The target was a BolA family protein, whose residues appear without a prefix: MSIAATMEAKLKEAFAPERLMVINESHLHAGHHHVVGGHHAEFDGKGETHFRIRIVSPKFTGMSRIERHRAVNAALAGEFDAGLHALAIEPSAPGEKTRW

The starting antibody Fv, numbered sequentially along its heavy (H:) and light (L:) chains: VH: QVQLQQSGPRLVRPSQTLSLTCAISGDSITRDFASWSWIRQSPSRGLEWLGRTYYYIRFGNDYAVSVKSRITVNPDTSRNQFTLQLNSVTPEDTALYYCARTHGDRSVDSFFYVYWGQGTLVTVSS VL: QSALTQPASVSGSPGQSITISCTGTSSNIGAYDDVSWYQQHPDKAPKVLLYEVSKRPSGVSSRFSGSKSGNTASLTISGLQAEDQADYHCSSDYIFMLTVFGGGTKLTVL

Predicted complex (target, then binder):
Amino acid sequence: MSIAATMEAKLKEAFAPERLMVINESHLHAGHHHVVGGHHAEFDGKGETHFRIRIVSPKFTGMSRIERHRAVNAALAGEFDAGLHALAIEPSAPGEKTRW
Amino acid sequence: QVQLQQSGPRLVRPSQTLSLTCAISGDSITRDFASWSWIRQSPSRGLEWLGRTYYYIRFGNDYAVSVKSRITVNPDTSRNQFTLQLNSVTPEDTALYYCARTHGDRSVDSFFYVYWGQGTLVTVSS
Amino acid sequence: QSALTQPASVSGSPGQSITISCTGTSSNIGAYDDVSWYQQHPDKAPKVLLYEVSKRPSGVSSRFSGSKSGNTASLTISGLQAEDQADYHCSSDYIFMLTVFGGGTKLTVL
Repeated sequence: MSIAATMEAKLKEAFAPERLMVINESHLHAGHHHVVGGHHAEFDGKGETHFRIRIVSPKFTGMSRIERHRAVNAALAGEFDAGLHALAIEPSAPGEKTRW
Repeated sequence: QVQLQQSGPRLVRPSQTLSLTCAISGDSITRDFASWSWIRQSPSRGLEWLGRTYYYIRFGNDYAVSVKSRITVNPDTSRNQFTLQLNSVTPEDTALYYCARTHGDRSVDSFFYVYWGQGTLVTVSS
Repeated sequence: QSALTQPASVSGSPGQSITISCTGTSSNIGAYDDVSWYQQHPDKAPKVLLYEVSKRPSGVSSRFSGSKSGNTASLTISGLQAEDQADYHCSSDYIFMLTVFGGGTKLTVL
């Protein structure tokens, strides 16, 4: 199962979201540098390394923005071990204005 | 009153690991809503955030894309400190390194750095 | 290259007002109010002046104010004083995970 599919399943279970988008943005990072085994390398833009998560969940009601980010990161901790490099998280409670 | 005291070597050879320590007094590294970061400064790059650690159920980390493959930020609750390890350094890693903490109050739901260490100038050269 | 663009230097005379700009993109400054400003005197660590565009932490003078329009945030220093001579840095924290800084602005008080 892909990282994207795994994240979607985990976020659905953890937050029962009203709206959820797991967007693979890895292609936007092709050519960016990182170090692998002591050598400089570039992201090739084809993997599952960079994601944007847009999520609306009643479980975020009463949470600060910091708490929401930490809760999402905790739910996806295993995916960072599996090769996830970066997340952009846009967490909202129902009734809050979203930028998307 | 929160104070951050840095320690570590000021000279590191290329390809080695840069290691710095930030000792915390006046608060706990497990304080809710606080994030503990390493930020460096050089004339050519200005201020550059490198990474952080924070406690939420367990310790989490976030790292800048530019250094993610080389960086580790390790919390140590028994000594109330956190460390930076940056592997495979080059002369481009020469900078003034700061540790810093965010505000750390639930009522201020924003990331900005209130508490800073004194800075450690690290030179990477042969 | 900084993710946020600031002028390299600005200058003013005592008593004047000056403004320092910080330009990002529609994805950071244009979309979110997570903008902070720091003052840095020589050989000192940065000190936060403003957060969330215009909010001042306790102990920061009301001479420092902030605003945002489109993709550009601004720091305004009124009643310029000699001790305001310093470097000024803007920052953005997109979605609380990543902090990026501007290149910094050297303010000279003449």

All structures and binding outcomes here were predicted, not measured.

## Mutant 1

Think of H:Y56Q with H:R58I, both in CDR-H2, as a large downgrade to predicted binding relative to the start. The tyrosine had lain against helical R70 and A71, while the arginine only grazed A74 and A77. The mutant could not be placed reliably on the target. I suspect the missing ring, although the pair did not isolate it.

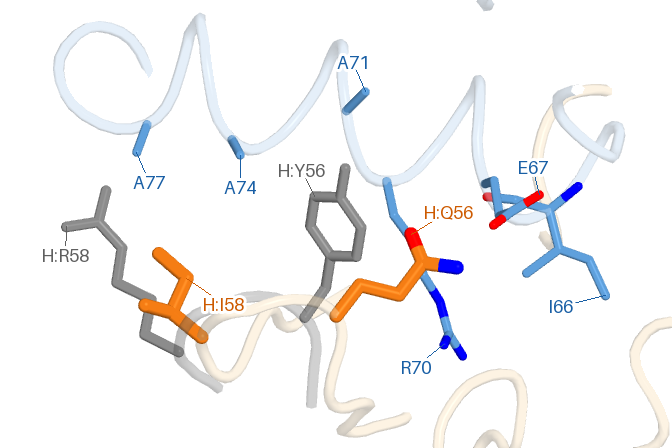
H:Y56Q and H:R58I overlaid on the earlier pose near R70, A71, A74 and A77, with old side chains gray, new ones orange and target residues blue. The close-ups each come from a single predicted structure, whose polar contacts are dashed; a bond that most other predictions lack is treated as absent in the text.

## Mutant 2

The CDR-L3 mutant with L:I95E and L:F96Y was predicted to bind more avidly than the start, and became the current lead. L:I95 had touched A88 and hydrogen-bonded to H69 through its backbone; the glutamate instead formed a salt bridge with R52 on a strand. The ring at L:96 kept H69 and traded R65 for E90. The charge pair seemed a plausible gain, but the pose also shifted and CDR-H1 lost its hydrogen bonds to R70.

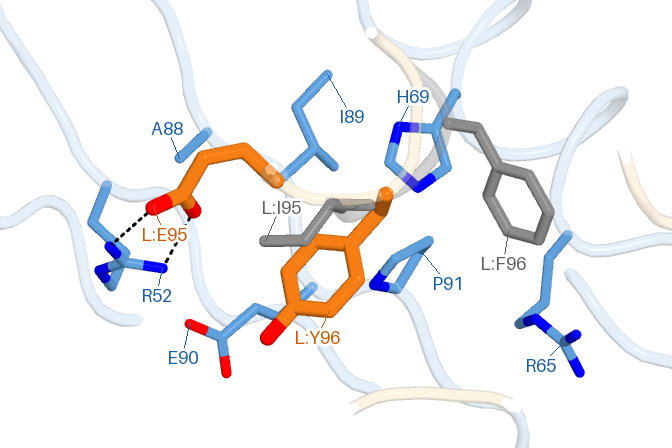
L:I95E and L:F96Y among R52, R65, H69, A88 and E90.

## Mutant 3

The model said that H:F111M with L:E95Y weakened the interface relative to the current lead. In CDR-H3, methionine met I66 as phenylalanine had. Tyrosine at L:95 still reached R52, but with a hydrogen bond replacing the salt bridge. That suggested R52 preferred a charged partner, though either change could have contributed.

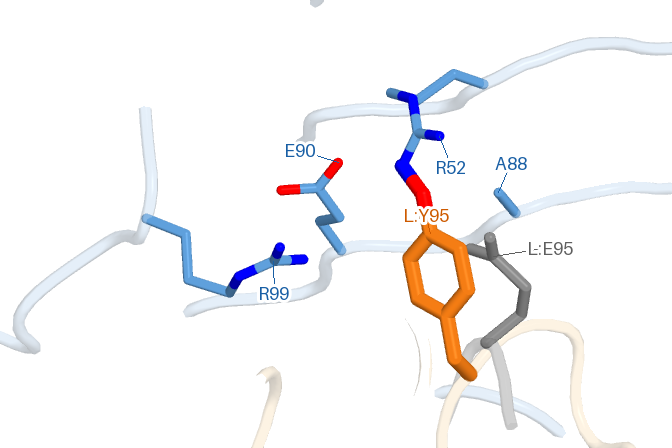
L:E95Y beside R52, A88, E90 and R99.

## Mutant 4

Carrying H:F33L and H:G60F, the binder was predicted to bind better, and both changes entered the current lead. Leucine in CDR-H1 kept the old contact with E67. In CDR-H2, where glycine had made no steady contact, phenylalanine settled onto A74, plausibly burying a small nonpolar patch of helix. The CDR-H1 hydrogen bonds to R70 also returned, while H:D109 lost its salt bridge to R65. Neither change was tested alone.

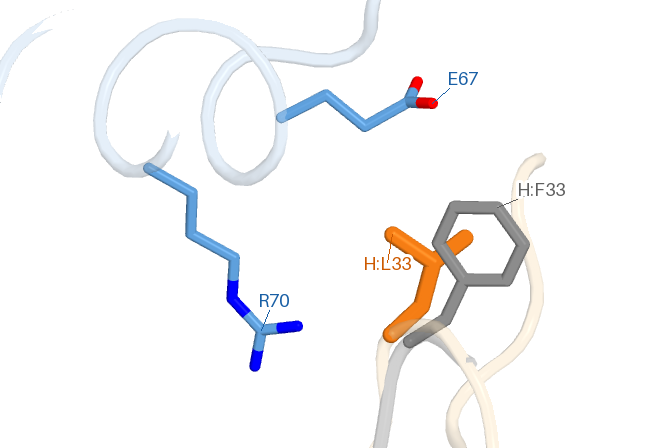
H:F33L next to E67 and R70.

## Mutant 5

With H:A34K and H:R106T, the binder was expected to bind less tightly than the current lead. H:34 in CDR-H1 bonded to R70 through its backbone, which lysine preserved. H:R106 in CDR-H3 had formed a salt bridge with E67 and a hydrogen bond to the G62 backbone, whereas threonine merely brushed S64 and E67. Losing that long, charged side chain looked the likelier cost.

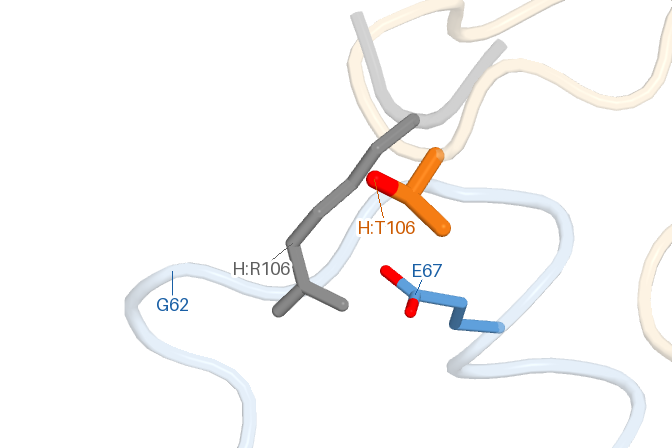
H:R106T with G62 and E67.

## Mutant 6

With L:A31W in CDR-L1, the modelled binder gripped the target about the same, so the current lead stood. Alanine had touched R99, and tryptophan extended the contact to T98. Covering more of this terminal loop apparently offered little.

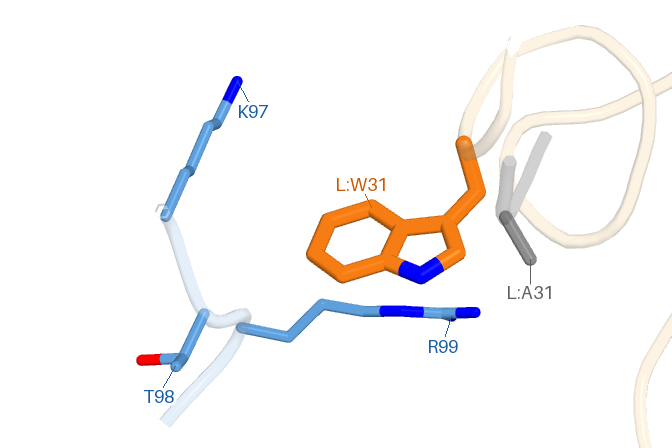
L:A31W alongside K97, T98 and R99.

## Mutant 7

Think of H:Y56M as a predicted downgrade from the current lead. The tyrosine had spanned R70, A71 and A74. Methionine gave up A71, and nearby H:F60 came off A74. New contacts from other CDR-H2 residues to N73, A74 and A77 did not compensate. This single change suggested that a broad, rigid ring suited the helix face better than a flexible chain.

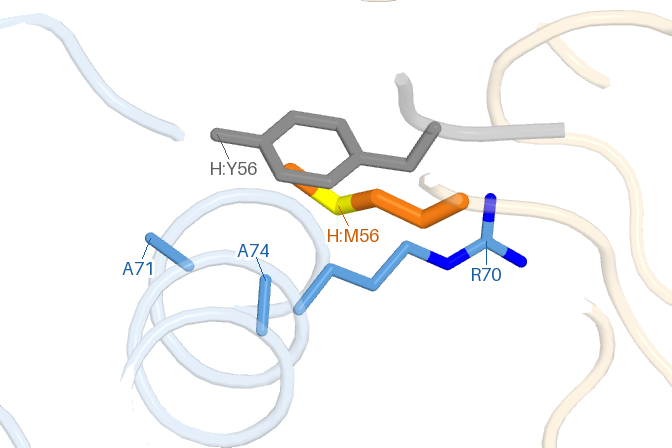
H:Y56M against R70, A71 and A74.

## Mutant 8

The L:Y32W mutant was predicted to bind much as the current lead did, and was not kept. Either ring in CDR-L1 rested against R65 and R99. Aromatic faces commonly sit well against arginine, and tyrosine seemed large enough already.

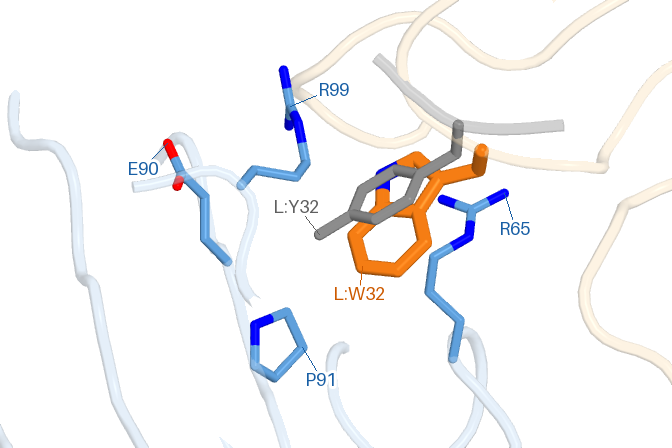
L:Y32W near R65, E90, P91 and R99.

## Mutant 9

The model said that H:Y56D with H:S110R greatly weakened the interface, leaving no trustworthy pose. Aspartate replaced the ring covering R70, A71 and A74 with a short charged group, probably a poor match for the alanines. Arginine added bulk and positive charge in CDR-H3, where serine had only skimmed I66. Either could have done the damage.

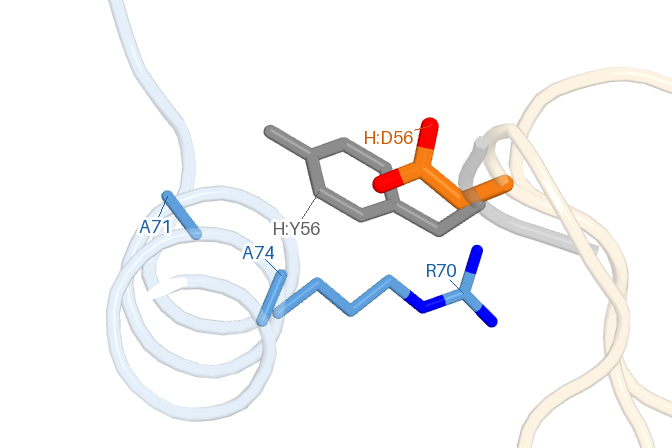
H:Y56D overlaid on the earlier pose beside R70, A71 and A74.

## Mutant 10

Carrying L:Y96L and L:M97Q, the binder was predicted to bind like the current lead, which stayed. In that lead, L:Y96 lay along A86, L87 and A88, and L:M97 against I66 and H69. The mutant shifted pose, so that leucine met R65, I66 and H69 while glutamine hydrogen-bonded to the L87 backbone. L:E95 also gained a salt bridge to R99. The neighbours seemed to have swapped duties between helix and strand.

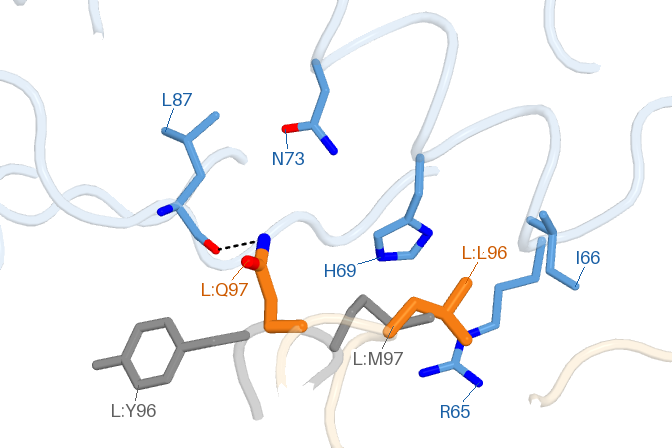
L:Y96L and L:M97Q near R65, I66, H69 and L87, with the old binder overlaid on the new pose.

## Mutant 11

With H:R106G, the binder was expected to bind less tightly than the current lead. Glycine made a backbone hydrogen bond to S64 but surrendered the arginine's contacts with E67 and G62. E67 probably mattered more, since mutants 6 and 8 had lost the G62 bond without evident penalty.

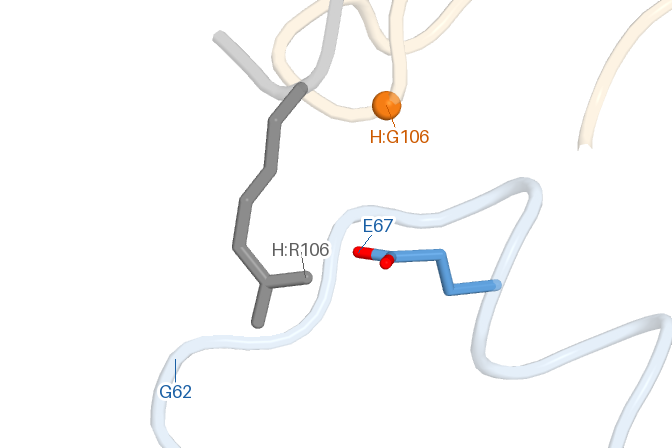
H:R106G beside G62 and E67.

## Mutant 12

With H:S35R and H:R106T, the binder's predicted grip was far worse, and no dependable pose emerged. The changes removed the CDR-H1 serine that had hydrogen-bonded to R70 and the arginine that had paired with E67. Mutant 5 had suffered less with the same threonine, so I suspect additional crowding or repulsion between H:R35 and R70.

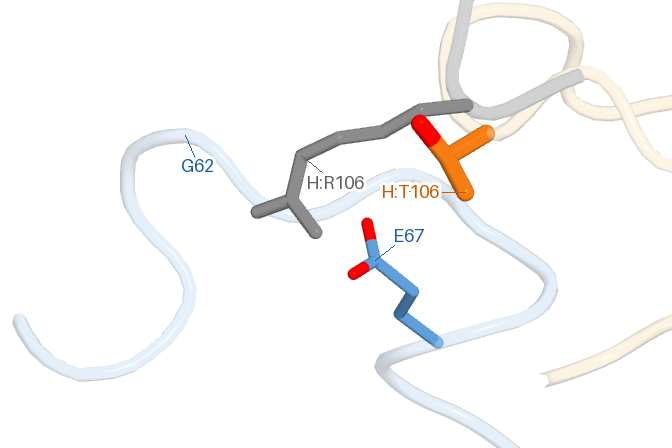
H:R106T overlaid on the earlier pose near G62 and E67.

## Mutant 13

Think of H:S110L as a step down from the current lead in predicted binding. Serine had scarcely reached I66, and leucine made only glancing contact with R65 and I66. Meanwhile L:M97 lost I66 and L:Y96 picked up H29. Extra bulk may have disturbed the neighbouring loop, but the contacts gave no firm explanation.

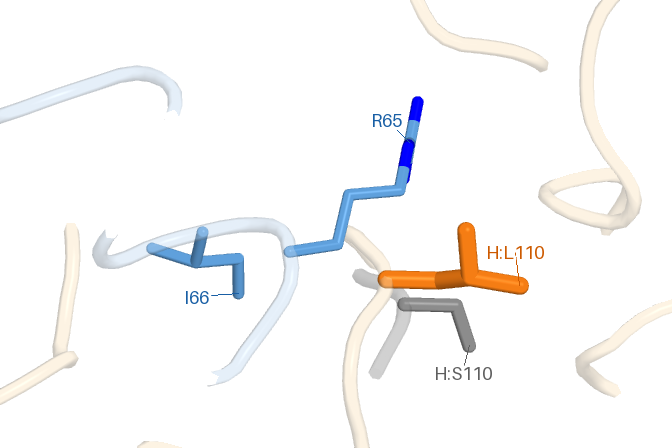
H:S110L next to R65 and I66.

## Mutant 14

The mutant with L:Y96I and L:M97S was predicted to bind less avidly than the current lead. Isoleucine touched H69 instead of the stretch from A86 to A88, while serine abandoned I66 and H69 and hardly reached L87. Unlike the pair in mutant 10, these side chains seemed unable to cover both helix and strand.

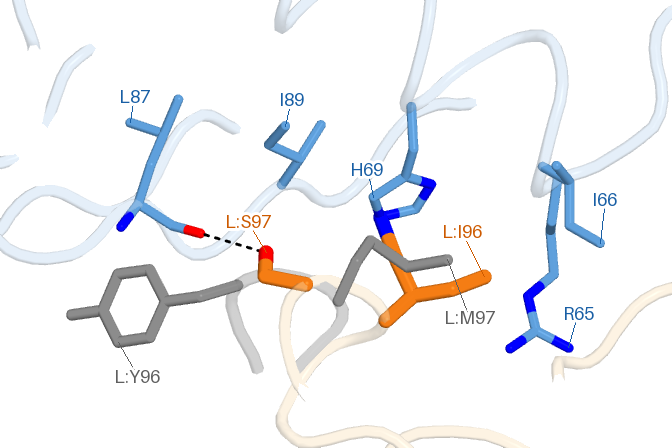
L:Y96I and L:M97S near I66, H69 and L87, with the old binder overlaid on the new pose.

## Mutant 15

The model said that L:Y94D in CDR-L3 greatly strengthened the interface, making this the current lead. Neither tyrosine nor aspartate contacted the target steadily. L:E95 gained contact with A88 and H:S35 lost its bond to R70, which hardly explained so large an effect. Longer-range attraction to the target's arginines or a better loop conformation might have been responsible.

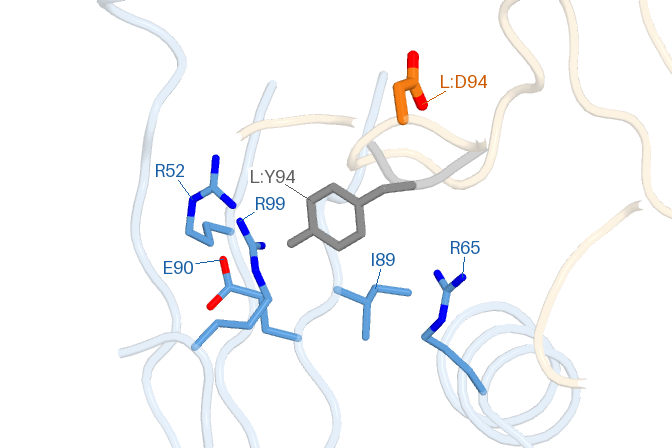
L:Y94D with R52, R65, I89, E90 and R99.

## Mutant 16

Carrying H:V108S and L:D93W, the binder was computed to bind like the current lead, and neither change was kept. H:108 in CDR-H3 remained marginal to the interface. In CDR-L3, tryptophan leaned on R65 and I66, where aspartate had just grazed R65. However, L:M97 lost I66 and H:D32 came close to the similarly charged E67, so gains and losses may have cancelled.

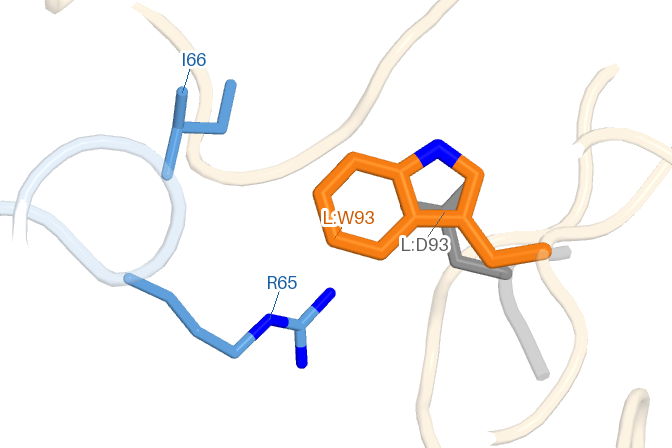
L:D93W against R65 and I66.

## Mutant 17

With H:D109N and H:F111L in CDR-H3, the binder was expected to bind about as tightly, leaving the current lead in place. Asparagine preserved the contacts with S64 and R65, including the hydrogen bonds involving backbone, and leucine took over the ring's contact with I66. Hydrogen-bond geometry thus seemed more important than charge at H:109, and a ring appeared optional at H:111.

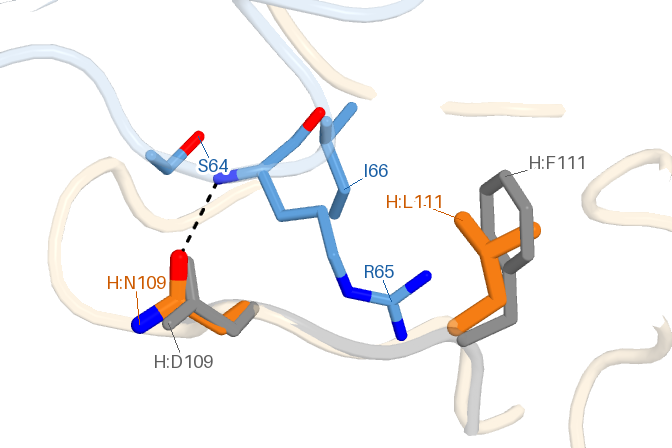
H:D109N and H:F111L beside S64, R65 and I66.

## The final design

The best design overall was mutant 15, predicted to bind far better than the start, with a confidently modelled interface. It carried H:F33L, H:G60F, L:Y94D, L:I95E and L:F96Y.

Its sequence: VH: QVQLQQSGPRLVRPSQTLSLTCAISGDSITRDLASWSWIRQSPSRGLEWLGRTYYYIRFFNDYAVSVKSRITVNPDTSRNQFTLQLNSVTPEDTALYYCARTHGDRSVDSFFYVYWGQGTLVTVSS VL: QSALTQPASVSGSPGQSITISCTGTSSNIGAYDDVSWYQQHPDKAPKVLLYEVSKRPSGVSSRFSGSKSGNTASLTISGLQAEDQADYHCSSDDEYMLTVFGGGTKLTVL

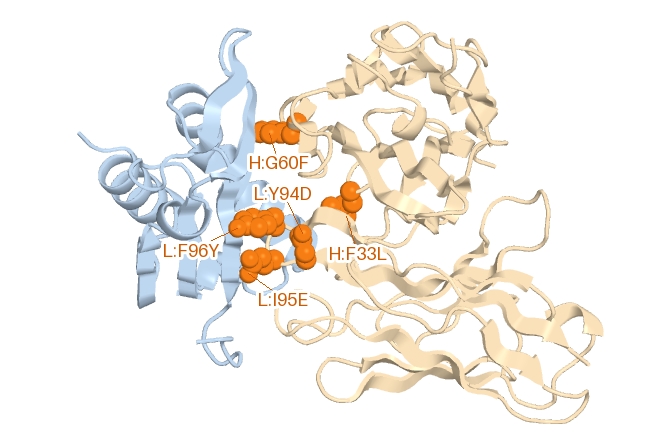
The final complex, with the target pale blue, the binder pale orange and side chains that differ from the start as orange spheres.

## What this target wants

Along the target's helix, the predictions favored tyrosine at H:56 over R70, A71 and A74, and arginine at H:106 opposite E67. Single changes supported both. Leucine at H:33 and phenylalanine at H:60 were favored as a pair. Around R65 and I66 there was more latitude: aspartate or asparagine at H:109, phenylalanine or leucine at H:111, and tyrosine or tryptophan at L:32. L:D34 paired with R65 but was never varied.

In CDR-L3, the predictions favored acids: glutamate at L:95 facing R52, and aspartate at L:94 despite its lack of steady contact. L:96 and L:97 did best when they jointly covered helix and strand, as tyrosine with methionine or leucine with glutamine did.

The predictions argued against removing the H:56 ring, shortening H:106, enlarging H:110 or pairing isoleucine at L:96 with serine at L:97, and probably against arginine at H:35. Adding tryptophan to the light chain brought no predicted gain wherever it was tried.